Target, the molybdopterin synthase sulfur carrier subunit from Planctomycetota: MSLPTITIELFGMPRARAGVRELVVSAATVGDALAEVIAKCPTLANVVNADGGLAPQYLLSLDGKRFVSDVSQPLQPGDRLLLLSSDAGG

Starting nanobody, numbered sequentially along the chain: QVQLVESGGGLVQAGGSLRLSCAVSGRILRAYVFGWFRQAPGKEREFVATILWSPNSPLYADSVKGRFTISRDTAKNMVFLQMNSLKIEDTALYYCAVDSRFPDESFESEDAYDYWGQGTQVTVSS

Predicted starting complex, target first:
């Protein structure tokens, strides 16, 4: 079975650091997708913290339909992960 | 304490338009997604629209796509629902909701939201 093709949309600070609006990666889980993002864009290395989890200054949304915090979350082909800054207003 | 106050409801003829507003007051540590839900008499409360606070990323129920537009004004801490081409079936009590906790729940689910307004009535007549 080939790994799912996943689109990572970048917003805010992630977009500024990467210099692109999106990345396409092959990954079976959220954690693997983040690792692929960092491999393609080392300026995003701070997206994961030392324990492998999502760093607290960032948020992930699966397809814009819910937030995802568990890096072991499985992915399916065509999934989109929105990588956001967590410093929303209010 | 966070408070959400909806306004802009009223009586409108089918085919007409209304704009709902939701004013957010109080201390919000983080407000990452806002939603509009509605409850018609004798029915369960249902999802209408949601929007991420940043970026501007809306999501709509199929029954309202193309007719309703959710938007927000981050400077004024306000969320809006522009409702066009209103149908009798849109008659309901409309609620504004906000998620400040990042639960692993669908934005279409009531369980994703931890603060709710009291609602504003929208009545569509033929």
């Amino acid at each position: 079975m080939s790994l799912p093709t996943i689109t990572i949309e970048l917003f805010g600070m992630p977009r500024a650091r990467a210099g692109v609006r999106e990345l396409v990666v092959s990954a079976a889980t959220v954690g693997d997708a983040l690792a692929e993002v960092i491999a393609k864009c080392p300026t995003l290395a701070n997206v994961v913290n030392a324990d492998g989890g999502l760093a607290p200054q960032y948020l992930l949304s699966l397809d814009g339909k819910r937030f995802v915090s568990d890096v072991s979350q499985p992915l399916q082909p065509g999934d989109r992960l929105l990588l956001l800054s967590s410093d929303a207003g209010g | 304490q966070v408070q959400l106050v909806e306004s802009g409801g009223g009586l409108v003829q089918a085919g007409g338009s209304l704009r709902l507003s939701c004013a957010v007051s109080g201390r919000i540590l983080r407000a990452y997604v806002f939603g509009w839900f509605r409850q018609a008499p004798g029915k369960e409360r249902e999802f209408v629209a949601t929007i991420l606070w940043s970026p501007n990323s809306p999501l709509y129920a199929d029954s309202v796509k193309g007719r309703f537009t959710i938007s927000r004004d981050t400077a004024k801490n306000m969320v809006f629902l522009q409702m066009n081409s209103l149908k009798i079936e849109d008659t309901a009590l409309y609620y504004c909701a906000v998620d400040s906790r990042f639960p692993d729940e669908s934005f279409e689910s009531e369980d994703a939201y931890d603060y709710w307004g009291q609602g504003t009535q929208v009545t569509v007549s033929s």

All structures and changes in binding were computed, and none was checked by measurement.

## Design 1: Y32→E/F107→W

Predicted affinity fell with Y32→E/F107→W relative to the starting nanobody, the initial reference. Binder Y32 had rested on target L59, F67 and S86, hydrogen-bonding to the S86 backbone. Binder F107 had lain along target G64 to F67, forming a backbone-to-backbone hydrogen bond with K65. The variant could not be placed reliably, and neither swap could be singled out.

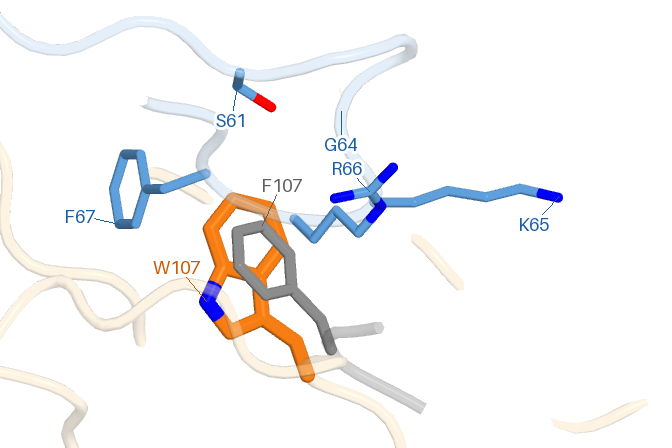
F107→W beside target S61 and G64 to F67, with the old side chain gray, the new one orange and target residues blue. Only one of the repeated predictions is pictured each time, with dashes for its possible hydrogen bonds; some don't hold up in repeat predictions, and the text doesn't count them.

## Design 2: D104→S/E105→D

D104→S/E105→D was predicted to be severely damaging. Both acidic CDR3 residues had only grazed the target between K65 and V68, and no dependable pose emerged afterward. Such light contacts did not explain the large loss, although weaker attraction to target K65 and R66 may have contributed.

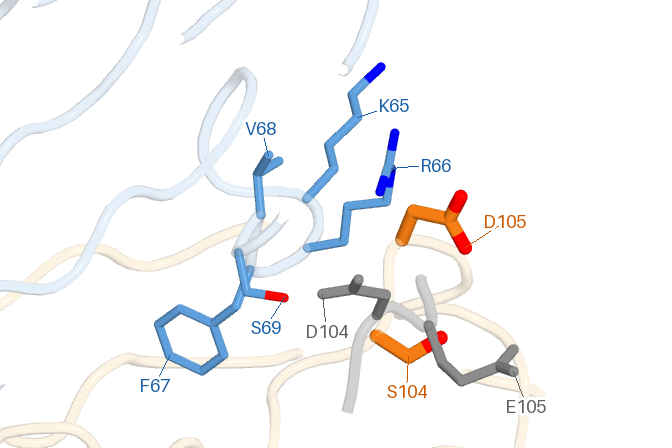
D104→S/E105→D near target K65 to S69, with the variant overlaid on the earlier pose.

## Design 3: P55→Y/D99→R/P103→S

P55→Y/D99→R/P103→S lowered predicted affinity. Binder P55 had sat against the nonpolar target residues F11 and L84, while binder D99 and P103 had brushed target F67. The new binding mode was uncertain, leaving added bulk, charge reversal and looser loops as possible causes.

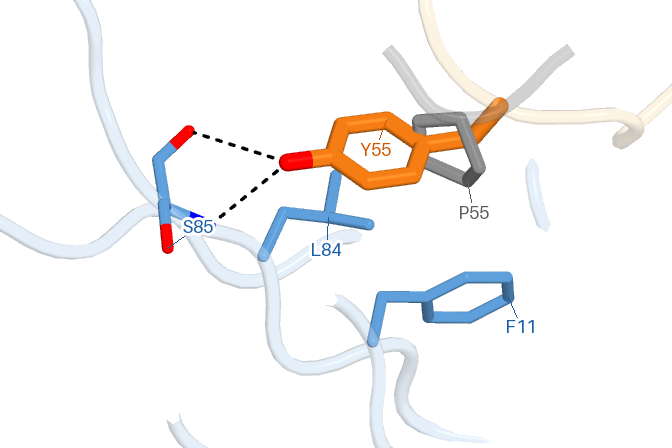
P55→Y beside target F11, L84 and S85.

## Design 4: W53→L/S106→R/F107→I

With W53→L/S106→R/F107→I, predicted affinity fell sharply. The swaps removed aromatic rings that had met target A88 and G64 to F67, and put a positive charge where binder S106 had skimmed target K65 and R66. Lost packing and repulsion were both plausible, but the model gave no reliable arrangement.

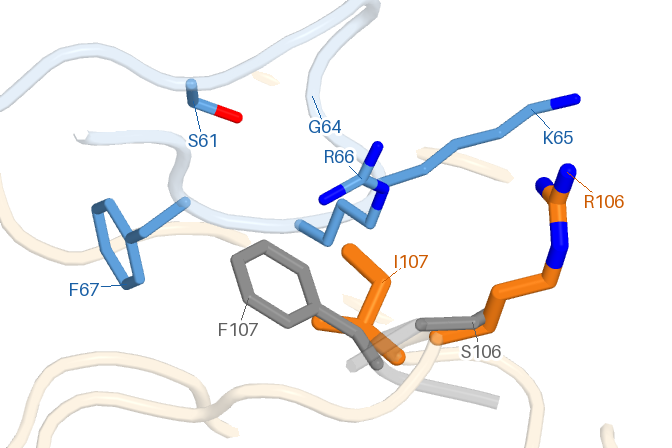
S106→R/F107→I near target S61 and G64 to F67.

## Design 5: Y32→F/L59→P

The pair Y32→F/L59→P was predicted to be damaging. Binder position 32, previously against target L59, F67 and S86, kept its ring but lost its hydroxyl. The binder's own L59, which had leaned on target K65, became a backbone-restricting proline. The resulting pose was unresolved, and the two effects could not be separated.

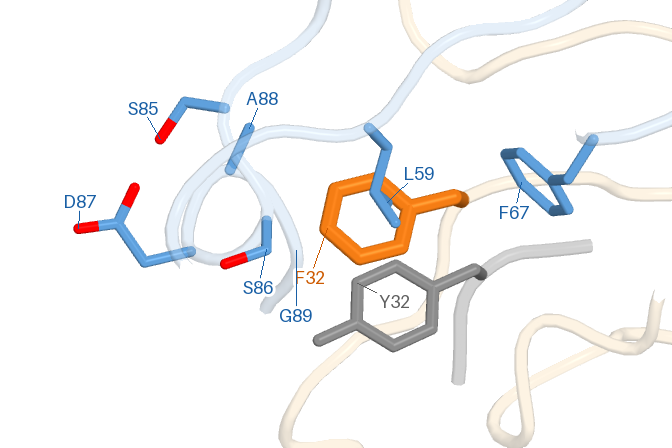
Y32→F beside target L59, F67 and S85 to G89.

## Design 6: R30→S

Predicted affinity rose with R30→S, and this design became the reference. The long CDR1 arginine had scarcely reached target S86, whereas serine hydrogen-bonded to the backbone of target S85. A small polar side chain probably fitted this stretch better, outweighing the loss of packing between binder L52 and target F67.

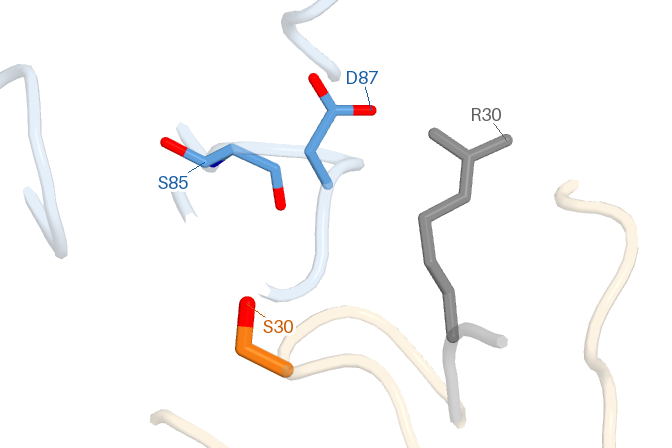
R30→S near target S85 and D87, with the old binder overlaid on the new pose.

## Design 7: L59→P

On its own, L59→P was predicted to be highly damaging. The binder leucine had contacted target K65, and the proline variant found no convincing placement. Proline has less reach and no backbone NH, so it may have both removed that contact and distorted the end of CDR2.

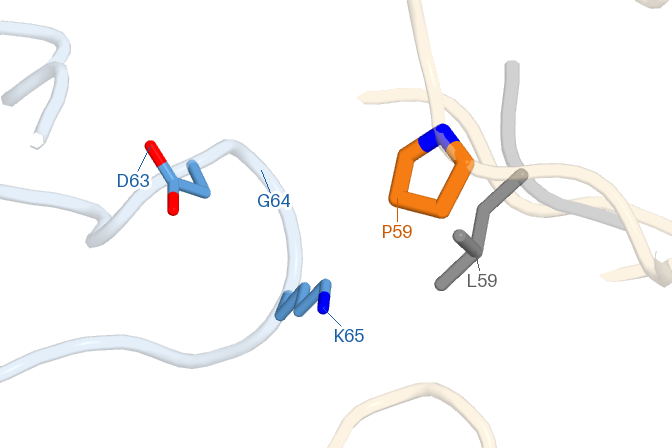
Binder L59→P beside target D63, G64 and K65.

## Design 8: F107→S

F107→S caused a large fall in predicted affinity. Phenylalanine had covered target G64 to F67, while the serine variant's contacts could not be assigned. Serine can in principle make the same backbone hydrogen bond with target K65, which suggested that the ring's packing was what mattered.

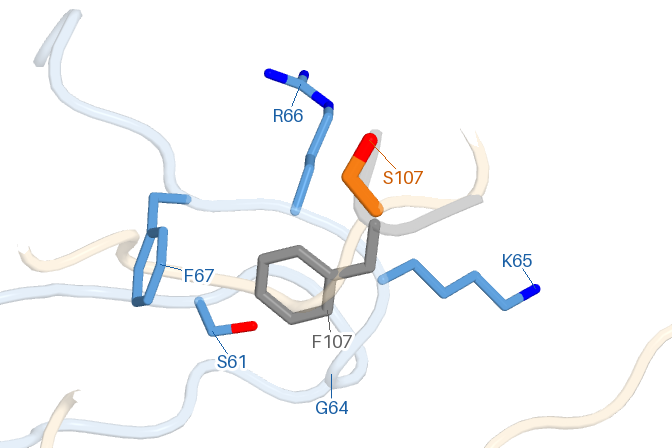
F107→S near target S61 and G64 to F67, with the variant overlaid on the earlier pose.

## Design 9: F107→Y

Predicted affinity fell steeply with F107→Y. Tyrosine added only a hydroxyl to the ring that had lain against target G64 to F67, yet no trustworthy pose remained. The site may have lacked either room or a hydrogen-bond partner for that group.

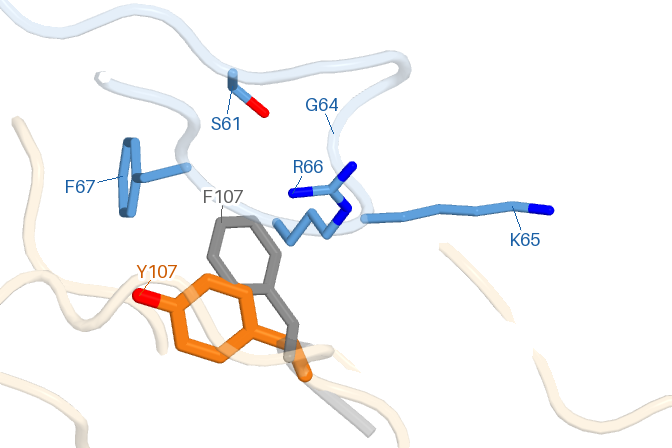
F107→Y beside target S61 and G64 to F67.

## Design 10: S57→T/F107→L

S57→T/F107→L was predicted to be strongly damaging. Binder S57 had made only marginal contact with target G64 and L82, and the variant's placement was uncertain. Given the single swaps at binder 107, the likelier cause was that branched leucine could not replace a flat ring, though this was not isolated.

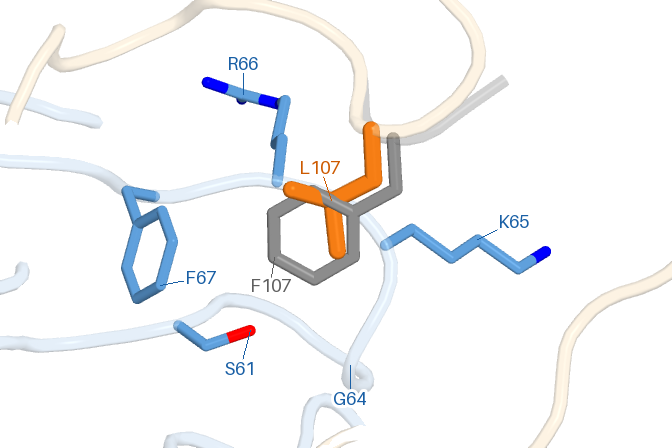
F107→L beside target S61 and G64 to F67.

## Design 11: L59→D/F102→M

Predicted affinity fell after L59→D/F102→M. Binder D59 still lay against target K65, but formed no salt bridge. Binder M102 kept the phenylalanine's contact with target F67 and lost that with target L59, while binder L52 regained target F67. Either swap could have weakened nonpolar packing.

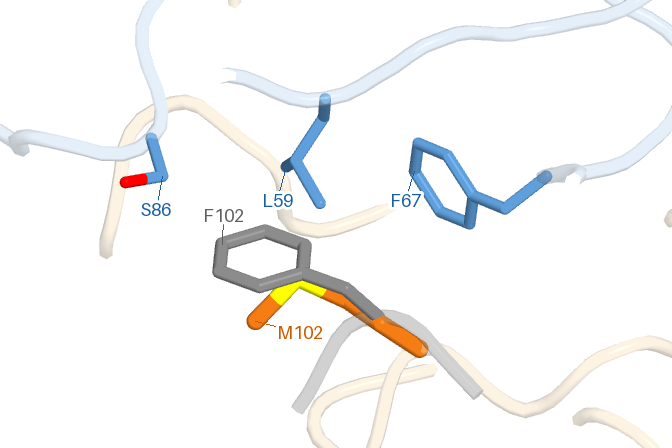
F102→M beside target L59, F67 and S86.

## Design 12: P55→I/S57→R

P55→I/S57→R was predicted to be advantageous, and both swaps joined R30→S in the reference. Like proline, binder I55 contacted target F11 and L84. Binder R57 reached much further than serine, forming a salt bridge with target E9 and lying against target L82. Together the swaps apparently outweighed a lost salt bridge between binder D104 and target R66.

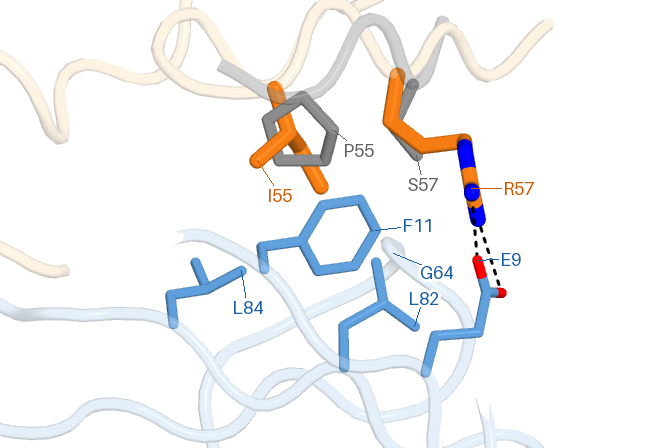
P55→I/S57→R among target E9, F11, G64, L82 and L84.

## Design 13: I55→V/R57→T

I55→V/R57→T left predicted affinity about level, and the reference was kept. Binder V55 held target F11 and traded L84 for L82, while binder T57 lost the bridge to target E9 and only brushed G64 and L82. Other contacts may have compensated: binder L29 met target A88, binder L52 met target L84, and binder D104 paired again with target R66.

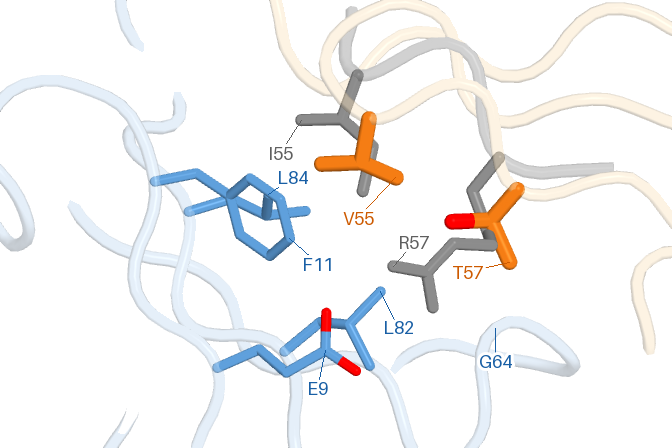
I55→V/R57→T among target E9, F11, G64, L82 and L84.

## Design 14: S30→R/F102→M/F107→N

A steep fall in predicted affinity followed S30→R/F102→M/F107→N. Binder S30's hydrogen bond, made in this reference to the target D87 backbone, gave way to arginine resting on target A88 and G90. Binder M102 retained target L59 and F67. Binder N107 kept its packing and backbone bond with target K65 and added a hydrogen bond to the G64 backbone, but no longer covered R66 or F67.

Binder R57 and D104 gained salt bridges to target D63 and R66, respectively, although R57 also approached the like-charged target R80. The added polar contacts seemingly could not replace ring packing, but no swap was isolated.

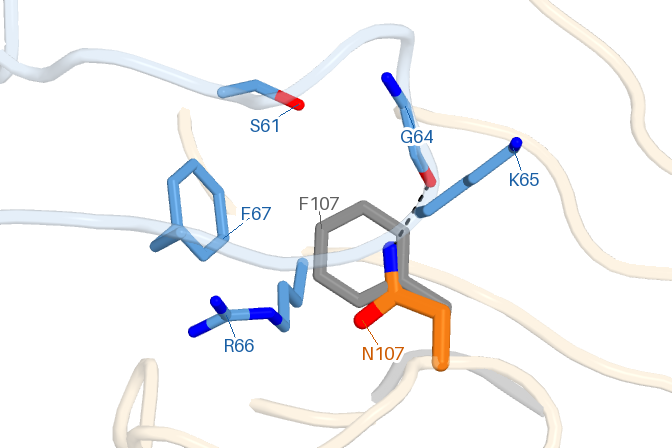
F107→N beside target S61 and G64 to F67.

## Design 15: R57→A

R57→A was predicted to be damaging. Alanine lost both the salt bridge to target E9 and the packing against target L82, leaving no persistent contact. This supported a contribution from arginine, although design 13 suggested that other contacts could make up for its absence.

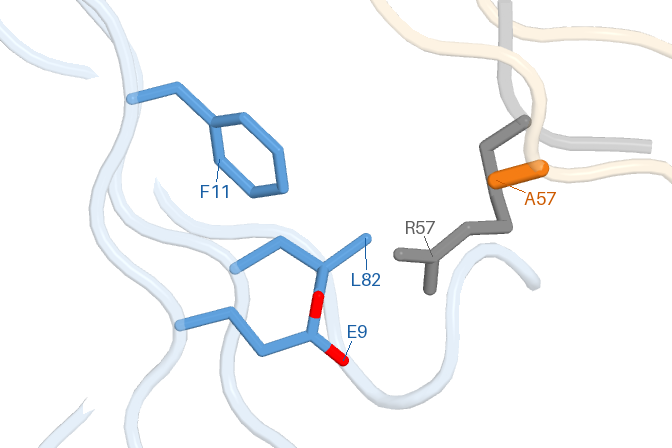
R57→A near target E9, F11 and L82.

## Design 16: D99→N/F102→I/P103→N

With D99→N/F102→I/P103→N, predicted affinity rose, and all three swaps entered the reference. Binder I102 preserved packing against target L59 and F67, so a ring appeared unnecessary there. Binder N103 touched target F67 more lightly than proline had, and position 99 had no stable contact before or after. The contacts did not account for the gain.

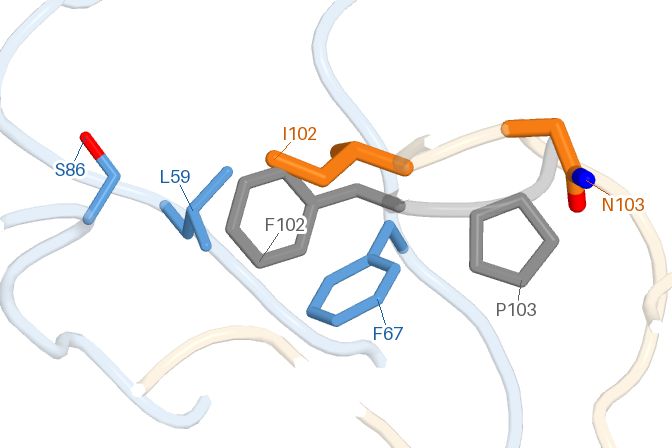
F102→I/P103→N beside target L59, F67 and S86.

## Design 17: E108→S

E108→S was predicted to be tolerated, with essentially no change, and was not carried forward. Neither side chain engaged the target consistently, which probably explained why removing the charge mattered little.

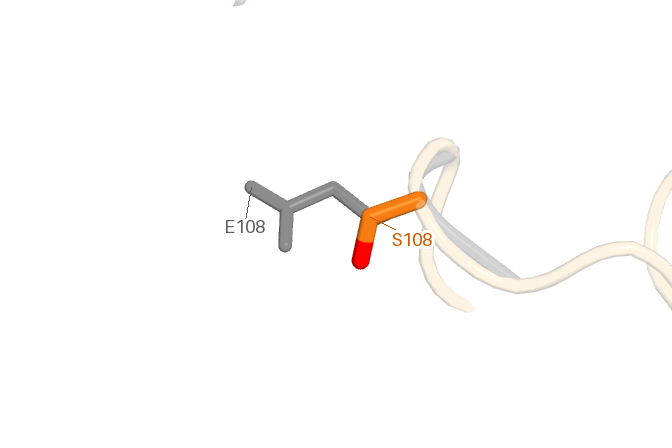
E108→S, with no target residue close enough to be drawn.

## Final design and target preferences

Design 16 was the best overall: QVQLVESGGGLVQAGGSLRLSCAVSGRILSAYVFGWFRQAPGKEREFVATILWSINRPLYADSVKGRFTISRDTAKNMVFLQMNSLKIEDTALYYCAVNSRINDESFESEDAYDYWGQGTQVTVSS

It carried R30→S/P55→I/S57→R/D99→N/F102→I/P103→N. Its predicted affinity was far above that of the start, and its interface was modelled with moderate confidence.

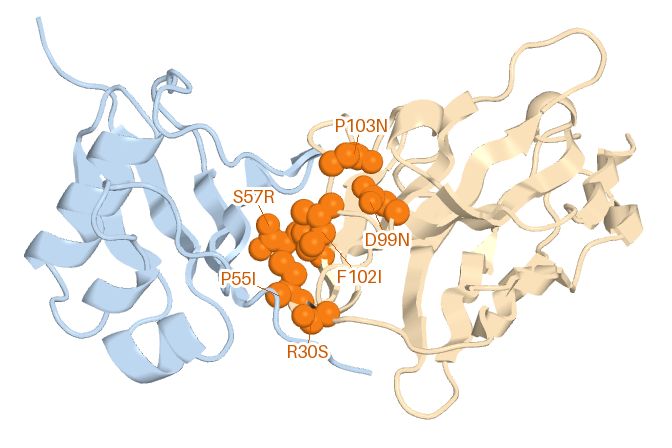
The final complex, with the target pale blue, the binder pale orange and side chains that differ from the start as orange spheres.

The predictions favored a nonpolar core around target F67. Its central element was phenylalanine at binder 107, spanning target G64 to F67 and backbone-bonded to K65. Binder V33, L52 and a hydrophobic residue at 102, such as isoleucine, also met target F67, and binder L59 flanked target K65. Around this core, they favored serine at binder 30 for bonding to the target backbone, an aliphatic residue at 55 against target F11, and arginine at 57 to reach target E9.

They disfavored proline at binder 59, alanine at 57 and the combined D104→S/E105→D swap. Above all, they argued against replacing binder F107: every design that did so lost predicted affinity, even when the only change was an added hydroxyl.